Tuning a minibinder against a Xanthomonas MarR regulator

The target was a DNA-binding transcriptional regulator of the MarR family, from Xanthomonas. The binding site spanned a helical surface, neighboring strands and an arginine-bearing loop, and the binder was an 80-residue helical miniprotein.

Target sequence: MTQLTTEELVQILHIALGELRQDVEPGLLASKILCLTATYNHPGTLQSEITKYVKDLTPSAASRHIMDWSFRGKTLKPGDQPSGMEFIQQQADPLYPRRNLLHMTPKGLQYLSNLTDRVNEALQKRAVRSAKSA

Starting binder: GVQALVDYALDEWWKNAGKNLSIAKLKELVALFEELMAALDKAIDEETDPVLKQEYILYYEYASDSRDDFQEALEKAEAQ

Predicted complex (target, then binder):
């Protein structure tokens, strides 16, 4: 069967969101997570088009999120140390150099692979504990 | 230089994002980001270091998006 159960989906969400909050920041917004996953799902998309995949997100907030996922050197908050995750790479479009194309970096892909492994391990541990308690 | 204007504009965005702003303040912010876009256009055209050039392009797209968002808010406020 290729369908997820409700229990599996809820466990995946709880574990993955918890890990992301721990790995990235405690106040991690869902819109920021959605910018990352939208980039994973749509490699080579124009940055200006990311809001098609993230409802109710302003273009400037989307650009801020993407910059935080990609930024090398500097955060967007005054006085903050540079904290860029380097999970997304912005590349100038050769035909329109004021526009940026988005790709996942190897670092970003590795992070998501590791997150997948942690989620799978946690789901497996819960299945074993439930069987043992019966 | 252009970096000082970038830093000032980013700080202004942070201070004002998500707030209910006066028409006068919205006009100031639109003008600020239009000034930043012009300065970044010039900096991009003159920059020979490809790493720094790309950083200016990243700031340019952010500035363009910010200008457009404040302009939309201004138009809504003026329609009331």
């Amino acid at each position: 069967m290729t369908q997820l159960t409700t229990e599996e989906l809820v466990q995946i969400l709880h574990i993955a969101l918890g890990e992301l909050r721990q790995d990235v920041e405690p106040g991690l917004l869902a819109s920021k997570i959605l910018c990352l996953t939208a980039t994973y799902n749509h490699p080579g998309t124009l940055q200006s088009e990311i809001t098609k995949y993230v409802k109710d997100l302003t273009p400037s907030a989307a650009s801020r999120h993407i910059m935080d996922w990609s930024f090398r050197g500097k955060t967007l908050k005054p006085g903050d140390q540079p904290s860029g995750m380097e999970f997304i790479q912005q590349q100038a479009d050769p035909l329109y150099p004021r526009r940026n194309l988005l790709h996942m970096t190897p670092k970003g892909l590795q992070y998501l692979s590791n997150l997948t492994d942690r989620v799978n391990e946690a789901l497996q541990k819960r299945a074993v504990r439930s069987a043992k308690s019966a | 230089g252009v970096q000082a204007l970038v830093d000032y504009a980013l700080d202004e965005w942070w201070k004002n994002a998500g707030k209910n702003l006066s028409i006068a303040k919205l006009k100031e912010l639109v003008a600020l980001f239009e000034e930043l876009m012009a300065a970044l256009d010039k900096a991009i055209d003159e920059e020979t270091d490809p790493v720094l050039k790309q950083e200016y392009i990243l700031y340019y797209e952010y500035a363009s998006d910010s200008r457009d968002d404040f302009q939309e808010a201004l138009e809504k406020a003026e329609a009331q």

Every complex described here was a computer model, and every outcome a prediction rather than a measurement.

At the start, the binder's third helix supplied most of the interface, while its first helix met target Ser60 and Arg64 and its second met target Arg98. Each mutant was built from and compared with the parent sequence, meaning the best design up to that point.

1. Predicted binding after E61Y and D65L was far weaker. Binder Glu61 had hydrogen-bonded to target Asn100, and binder Asp65 to target Ser63. With both third-helix carboxylates replaced by greasier groups, the mutant could not be placed reliably. Lost polar contacts were a plausible cause, though neither substitution could be blamed alone.

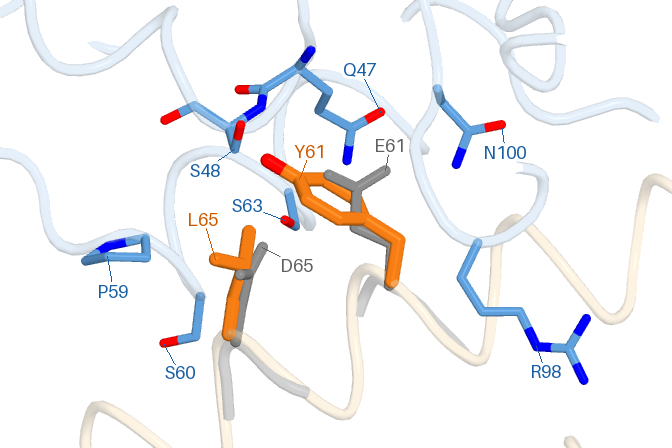
E61Y and D65L overlaid on the parent's pose near target Gln47, Ser63 and Asn100, with old side chains gray, new ones orange and target residues blue. These views use one predicted model apiece and draw its polar contacts as dashes; the description keeps to bonds found in a majority of the models.

2. D41L was worth a look because it severely impaired modeled binding. Asp41, on the binder's second helix, had formed a salt bridge with target Arg98. Leucine has a similar branched shape but no charge to offer an arginine, which may explain why no dependable complex emerged.

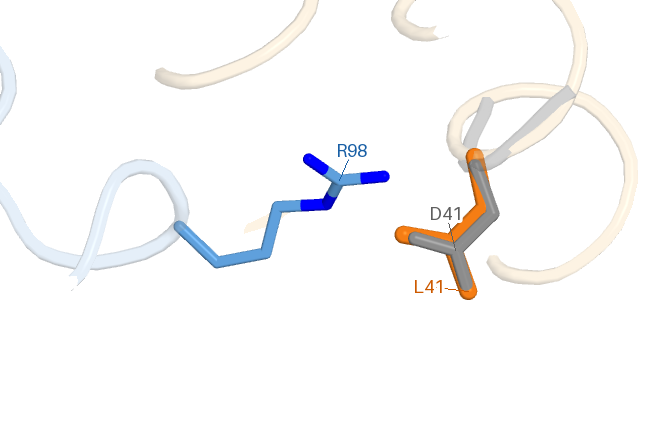
D41L overlaid on the parent's pose beside target Arg98.

3. Swapped into the parent sequence, Y62A sharply reduced predicted binding. The ring of binder Tyr62, on the third helix, had rested against target Ser63, Arg64 and Met67. Alanine's methyl group was probably too small to cover that patch, and the binder's position became uncertain.

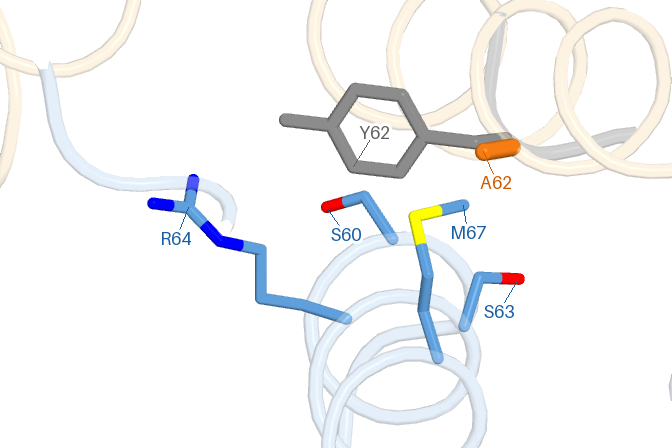
Y62A overlaid on the parent's pose near target Ser63, Arg64 and Met67.

4. The thing to know about D41E with Q54V was that it greatly weakened the computed interaction. Glutamate kept the charge facing target Arg98 but lengthened its tether, while valine lacked the amide suited to binder Gln54's hydrogen bonds with target Asn100 and the Ala92 backbone. The model gave no trustworthy arrangement, and either substitution could have been responsible.

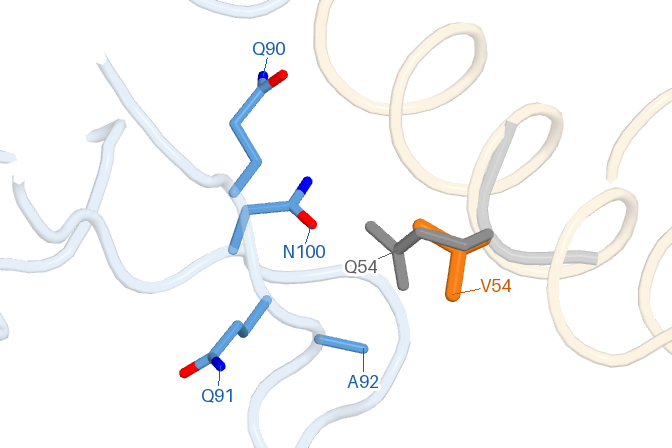
Q54V overlaid on the parent's pose near target Gln90, Ala92 and Asn100.

5. The predicted verdict on E61Q was detrimental. Binder Glu61 had touched target Gln47 and hydrogen-bonded to both the backbone and side chain of target Asn100. Glutamine is nearly the same size but neutral, so charge seemed to matter, although the mutant's placement was too doubtful to show which bonds survived.

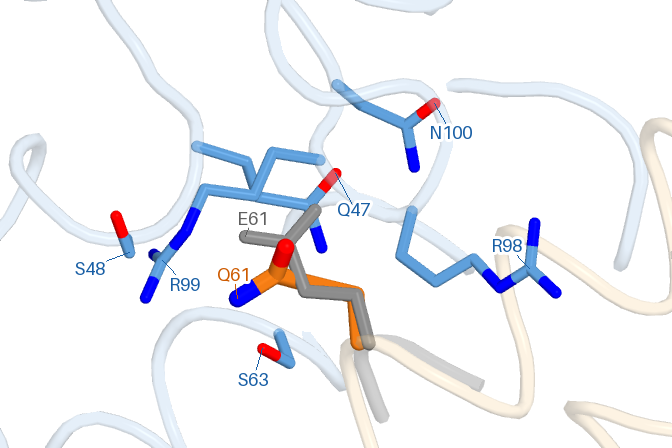
E61Q with target Gln47, Arg98, Arg99 and Asn100.

6. Modeled binding after L58V was far stronger. On the binder's third helix, Leu58 had contacted only target Gln90, whereas valine also nestled against target Met67 and Phe71. Binder Glu55 and Tyr59 now reached that phenylalanine too, and binder Gln54 gained a hydrogen bond to the target's Gln90 backbone. The shorter side chain apparently let the surfaces fit more closely. L58V was carried forward into the parent sequence.

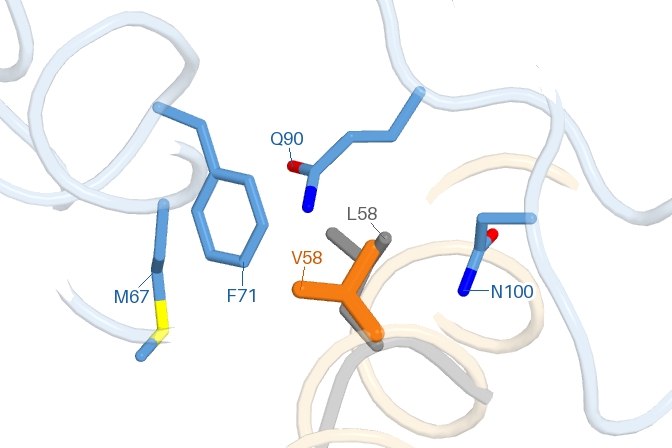
L58V with target Met67, Phe71, Gln90 and Asn100.

7. S64V deserved a look because it badly impaired predicted binding. Ser64, on the binder's third helix, had made no lasting target contact, and valine only grazed target Arg99. Yet the binder shifted: its Trp13 lost a hydrogen bond to target Ser60 and contact with target Ala61, and its Gln54 left target Gln91. The extra bulk may have disturbed how the helices sat.

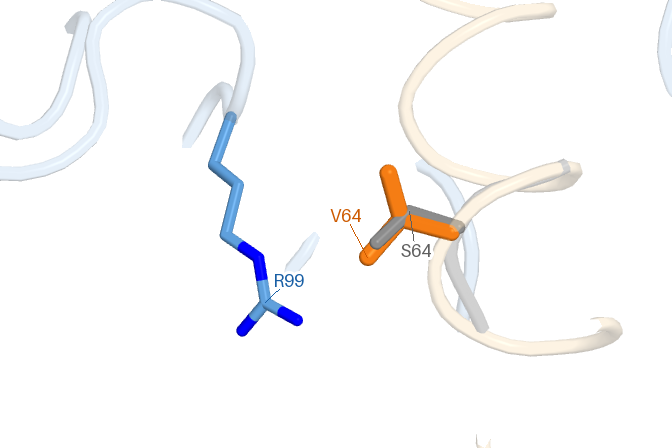
S64V near target Arg99, with the parent binder overlaid on the mutant's pose.

8. Introduced into the parent sequence, D41Y cut computed binding steeply. A large neutral ring replaced the carboxylate paired with target Arg98, and the binder found no convincing position. As with leucine, the missing salt bridge was the likely cost.

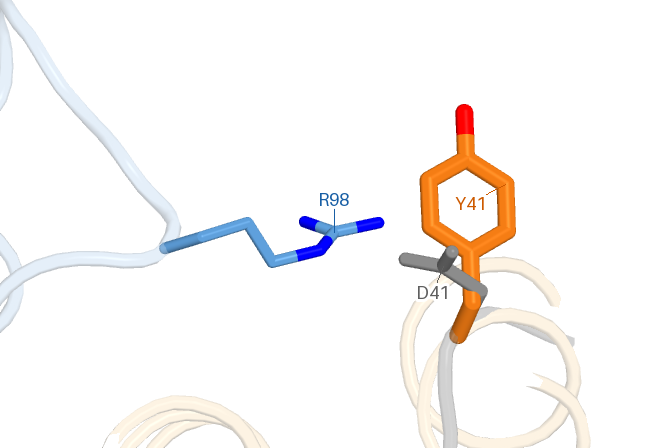
D41Y overlaid on the parent's pose next to target Arg98.

9. The main point about Y59W was that it greatly weakened the predicted interaction. Binder Tyr59 had lain against target Met67 and Phe71 and hydrogen-bonded to target Arg72. On the target, tryptophan kept Met67 and picked up Leu76 but lost Phe71 and Arg72. Binder Glu55 also parted from the phenylalanine. Tyrosine's smaller ring and hydroxyl seemed to suit this mixed surface better.

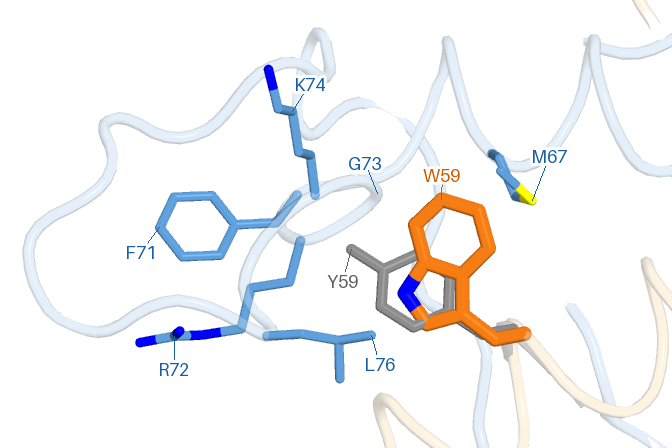
Y59W with target Met67, Phe71, Arg72 and Leu76.

10. For E61Q, now alongside binder Val58, the computed verdict was detrimental. Glutamine preserved the contact with target Gln47 and the hydrogen bonds to target Asn100, but no longer touched target Arg99. That suggested a negative charge was useful beside this arginine-bearing loop even when an amide could supply the hydrogen bonds.

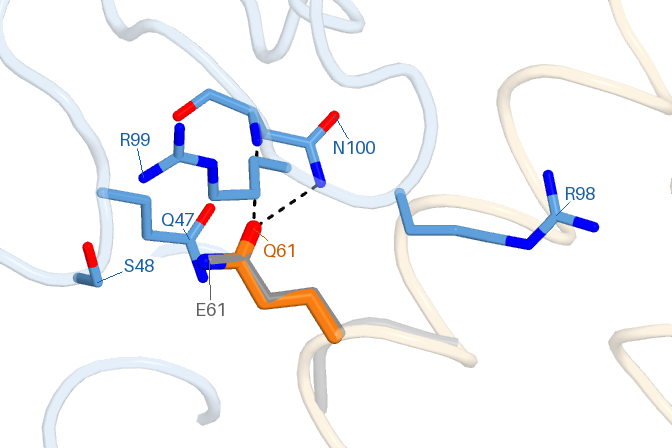
E61Q among target Gln47, Ser48, Arg99 and Asn100.

11. Predicted binding after E55V was about the same. Both glutamate and valine leaned on target Phe71 from the binder's third helix, so the contact probably needed only some hydrocarbon surface. The parent sequence kept Glu55.

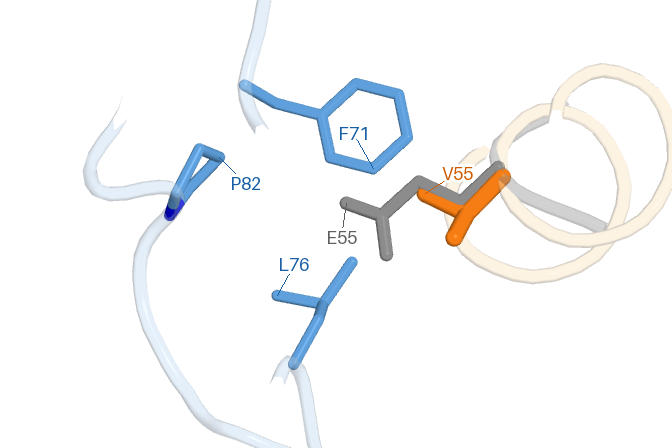
E55V with target Phe71, Leu76 and Pro82.

12. L10F with D41H merited a look because it strongly impaired modeled binding. Leu10, on the binder's first helix, had sat against target Arg64 and Arg72. Phenylalanine may have crowded them, while histidine could not reproduce the salt bridge to target Arg98. No reliable complex resulted, and the two effects could not be separated.

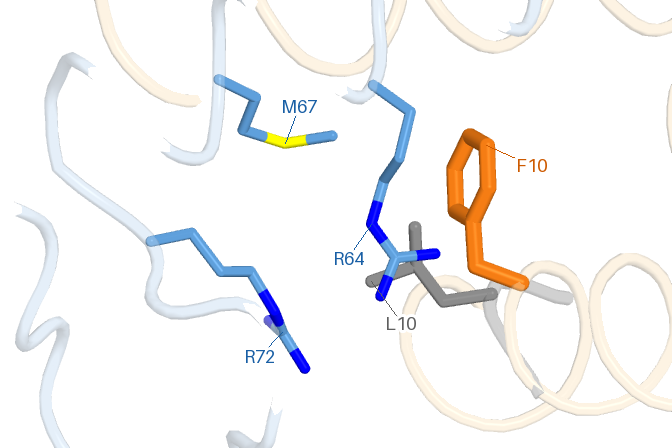
L10F overlaid on the parent's pose near target Arg64, Met67 and Arg72.

13. Placed in the parent sequence, E61N drastically lowered predicted binding. Asparagine hydrogen-bonded to the target's Arg98 backbone but gave up glutamate's contacts with target Gln47, Arg99 and Asn100. Binder Ile57 also lost target Ala92, and binder Val58 lost target Met67. Since the longer glutamine had cost less, reach appeared to matter as well as charge.

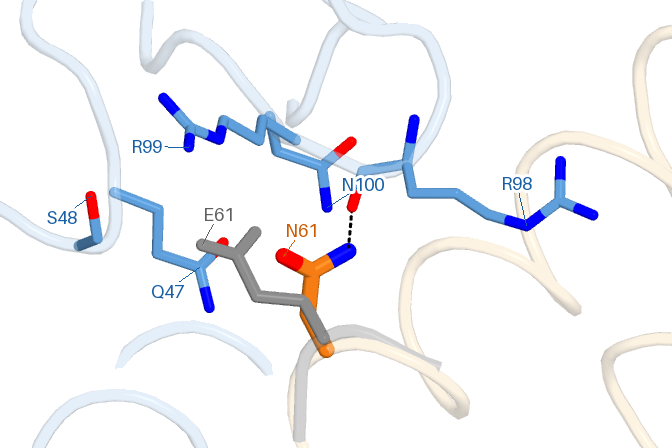
E61N with target Gln47, Arg98, Arg99 and Asn100.

14. The thing to know about I44Y with D65H was that it left the modeled interaction much weaker. On the binder's second helix, Ile44 had pressed against target Arg98, whereas tyrosine merely brushed target Pro97. Binder His65 kept aspartate's contacts with target Pro59, Ser60 and Ser63 and added target Ser48. Elsewhere, binder Ile57 gained target Pro97, while binder Tyr59 lost target Phe71. The new contacts apparently did not repay the losses, but neither substitution was tested alone.

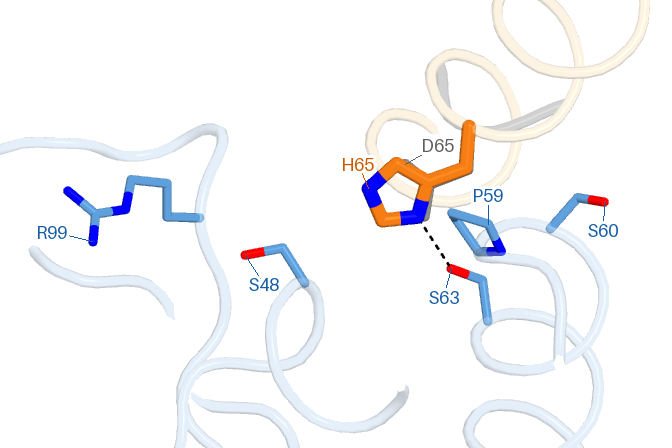
D65H with target Ser48, Pro59, Ser60 and Ser63.

15. The predicted verdict on Q54H with Y59R was highly detrimental. Binder His54 retained hydrogen bonds to target Asn100 and the Gln90 backbone but lost the one to target Ala92, which binder Ile57 also stopped touching. Binder Arg59 traded target Met67, Phe71 and Arg72 for Leu76. A positive charge near target Arg72 may have been unwelcome, though both substitutions could have contributed.

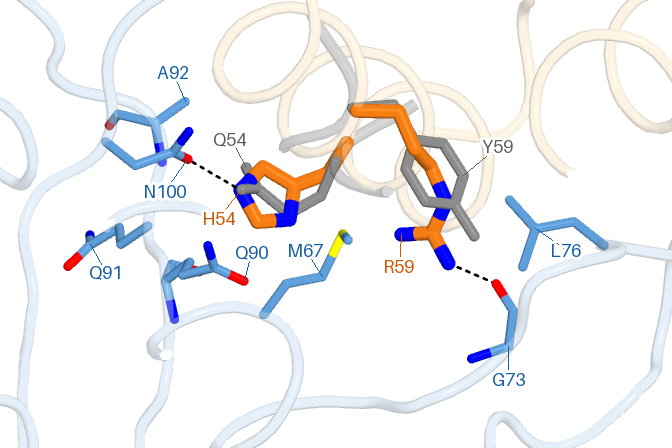
Q54H and Y59R with target Met67, Leu76, Gln90, Ala92 and Asn100.

16. Computed binding after V58F was far weaker. Binder Val58 had fitted among target Met67, Phe71 and Gln90, but the phenylalanine mutant had no well-defined placement. Taken with leucine's showing, this suggested room for only a compact side chain.

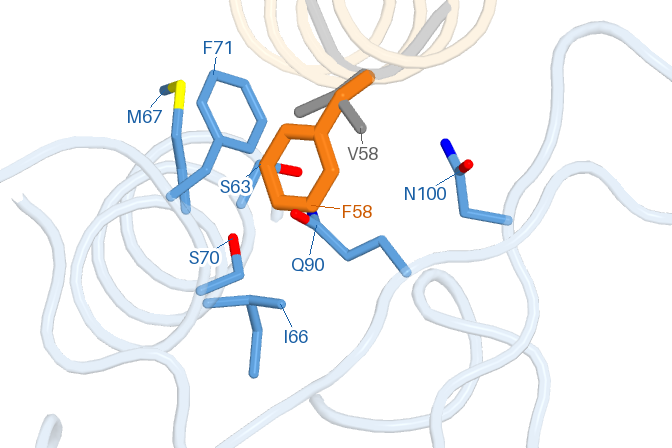
V58F overlaid on the parent's pose among target Met67, Phe71 and Gln90.

17. Q54D with D69E was worth examining because it impaired predicted binding. Binder Glu69, on the third helix, kept aspartate's hydrogen bonds to target Ser60. Binder Asp54, shorter than glutamine and charged, lost its hold on target Gln90, Gln91, Ala92 and Asn100. The contacts pointed toward Q54D, but the paired change could not establish that.

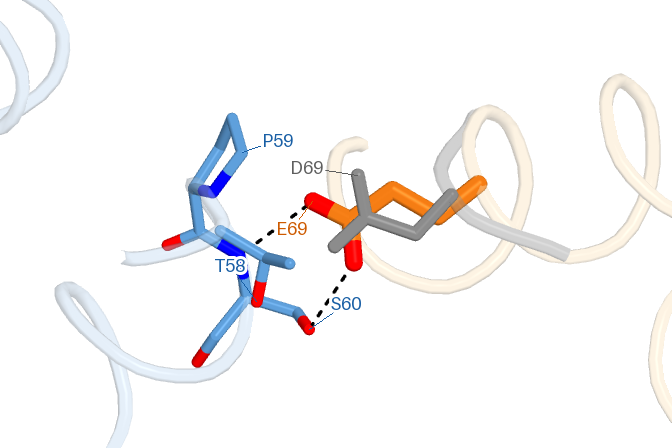
D69E with target Thr58, Pro59 and Ser60.

18. Swapped into the parent sequence, I57Y and Y62F boosted predicted binding. On the binder's third helix, Tyr57 kept isoleucine's contacts with target Ala92 and Arg98, added target Pro97, and hydrogen-bonded through its own backbone to target Asn100. Binder Phe62 still covered target Ser63, Arg64 and Met67, while binder Asp45 lost its salt bridge to target Arg98. Aromatic rings often sit well against proline and arginine, which may have helped, but the gain belonged to the pair. Both were carried forward.

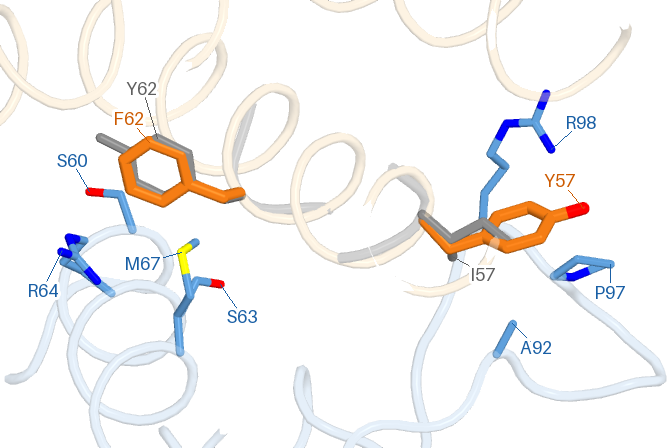
I57Y and Y62F with target Ser63, Arg64, Met67, Ala92, Pro97 and Arg98.

The best design overall combined I57Y, L58V and Y62F. Its interface was modeled with confidence, and its predicted binding was far better than the starting binder's.

Final binder: GVQALVDYALDEWWKNAGKNLSIAKLKELVALFEELMAALDKAIDEETDPVLKQEYYVYYEFASDSRDDFQEALEKAEAQ

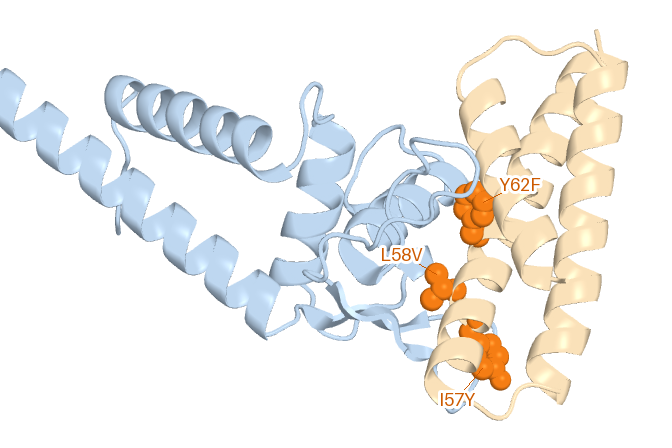
The whole final complex, with the target pale blue, the binder pale orange and the side chains changed by I57Y, L58V and Y62F as orange spheres.

The predictions favored a third helix that matched the target's Met67 and Phe71 patch closely. That meant a compact valine at binder position 58, tyrosine at 59 to reach target Arg72 as well, and an aromatic ring at 62. Tyrosine at binder position 57, facing target Pro97 and Arg98, was favored together with phenylalanine at 62, while position 55 accepted either glutamate or valine.

Around that patch, the models preferred polar groups of suitable charge and length: binder Asp41 against target Arg98, and binder Glu61 beside target Arg99 and Asn100. Binder Ile44, Gln54 and Asp65 also looked worth keeping, although they were changed only in double mutants. The binder changes to avoid, by these predictions, were removing the acid at 41 or 61, adding bulk at 58 or 59, cutting away the ring at 62, and putting valine in place of Ser64, which mattered despite having no steady contact of its own.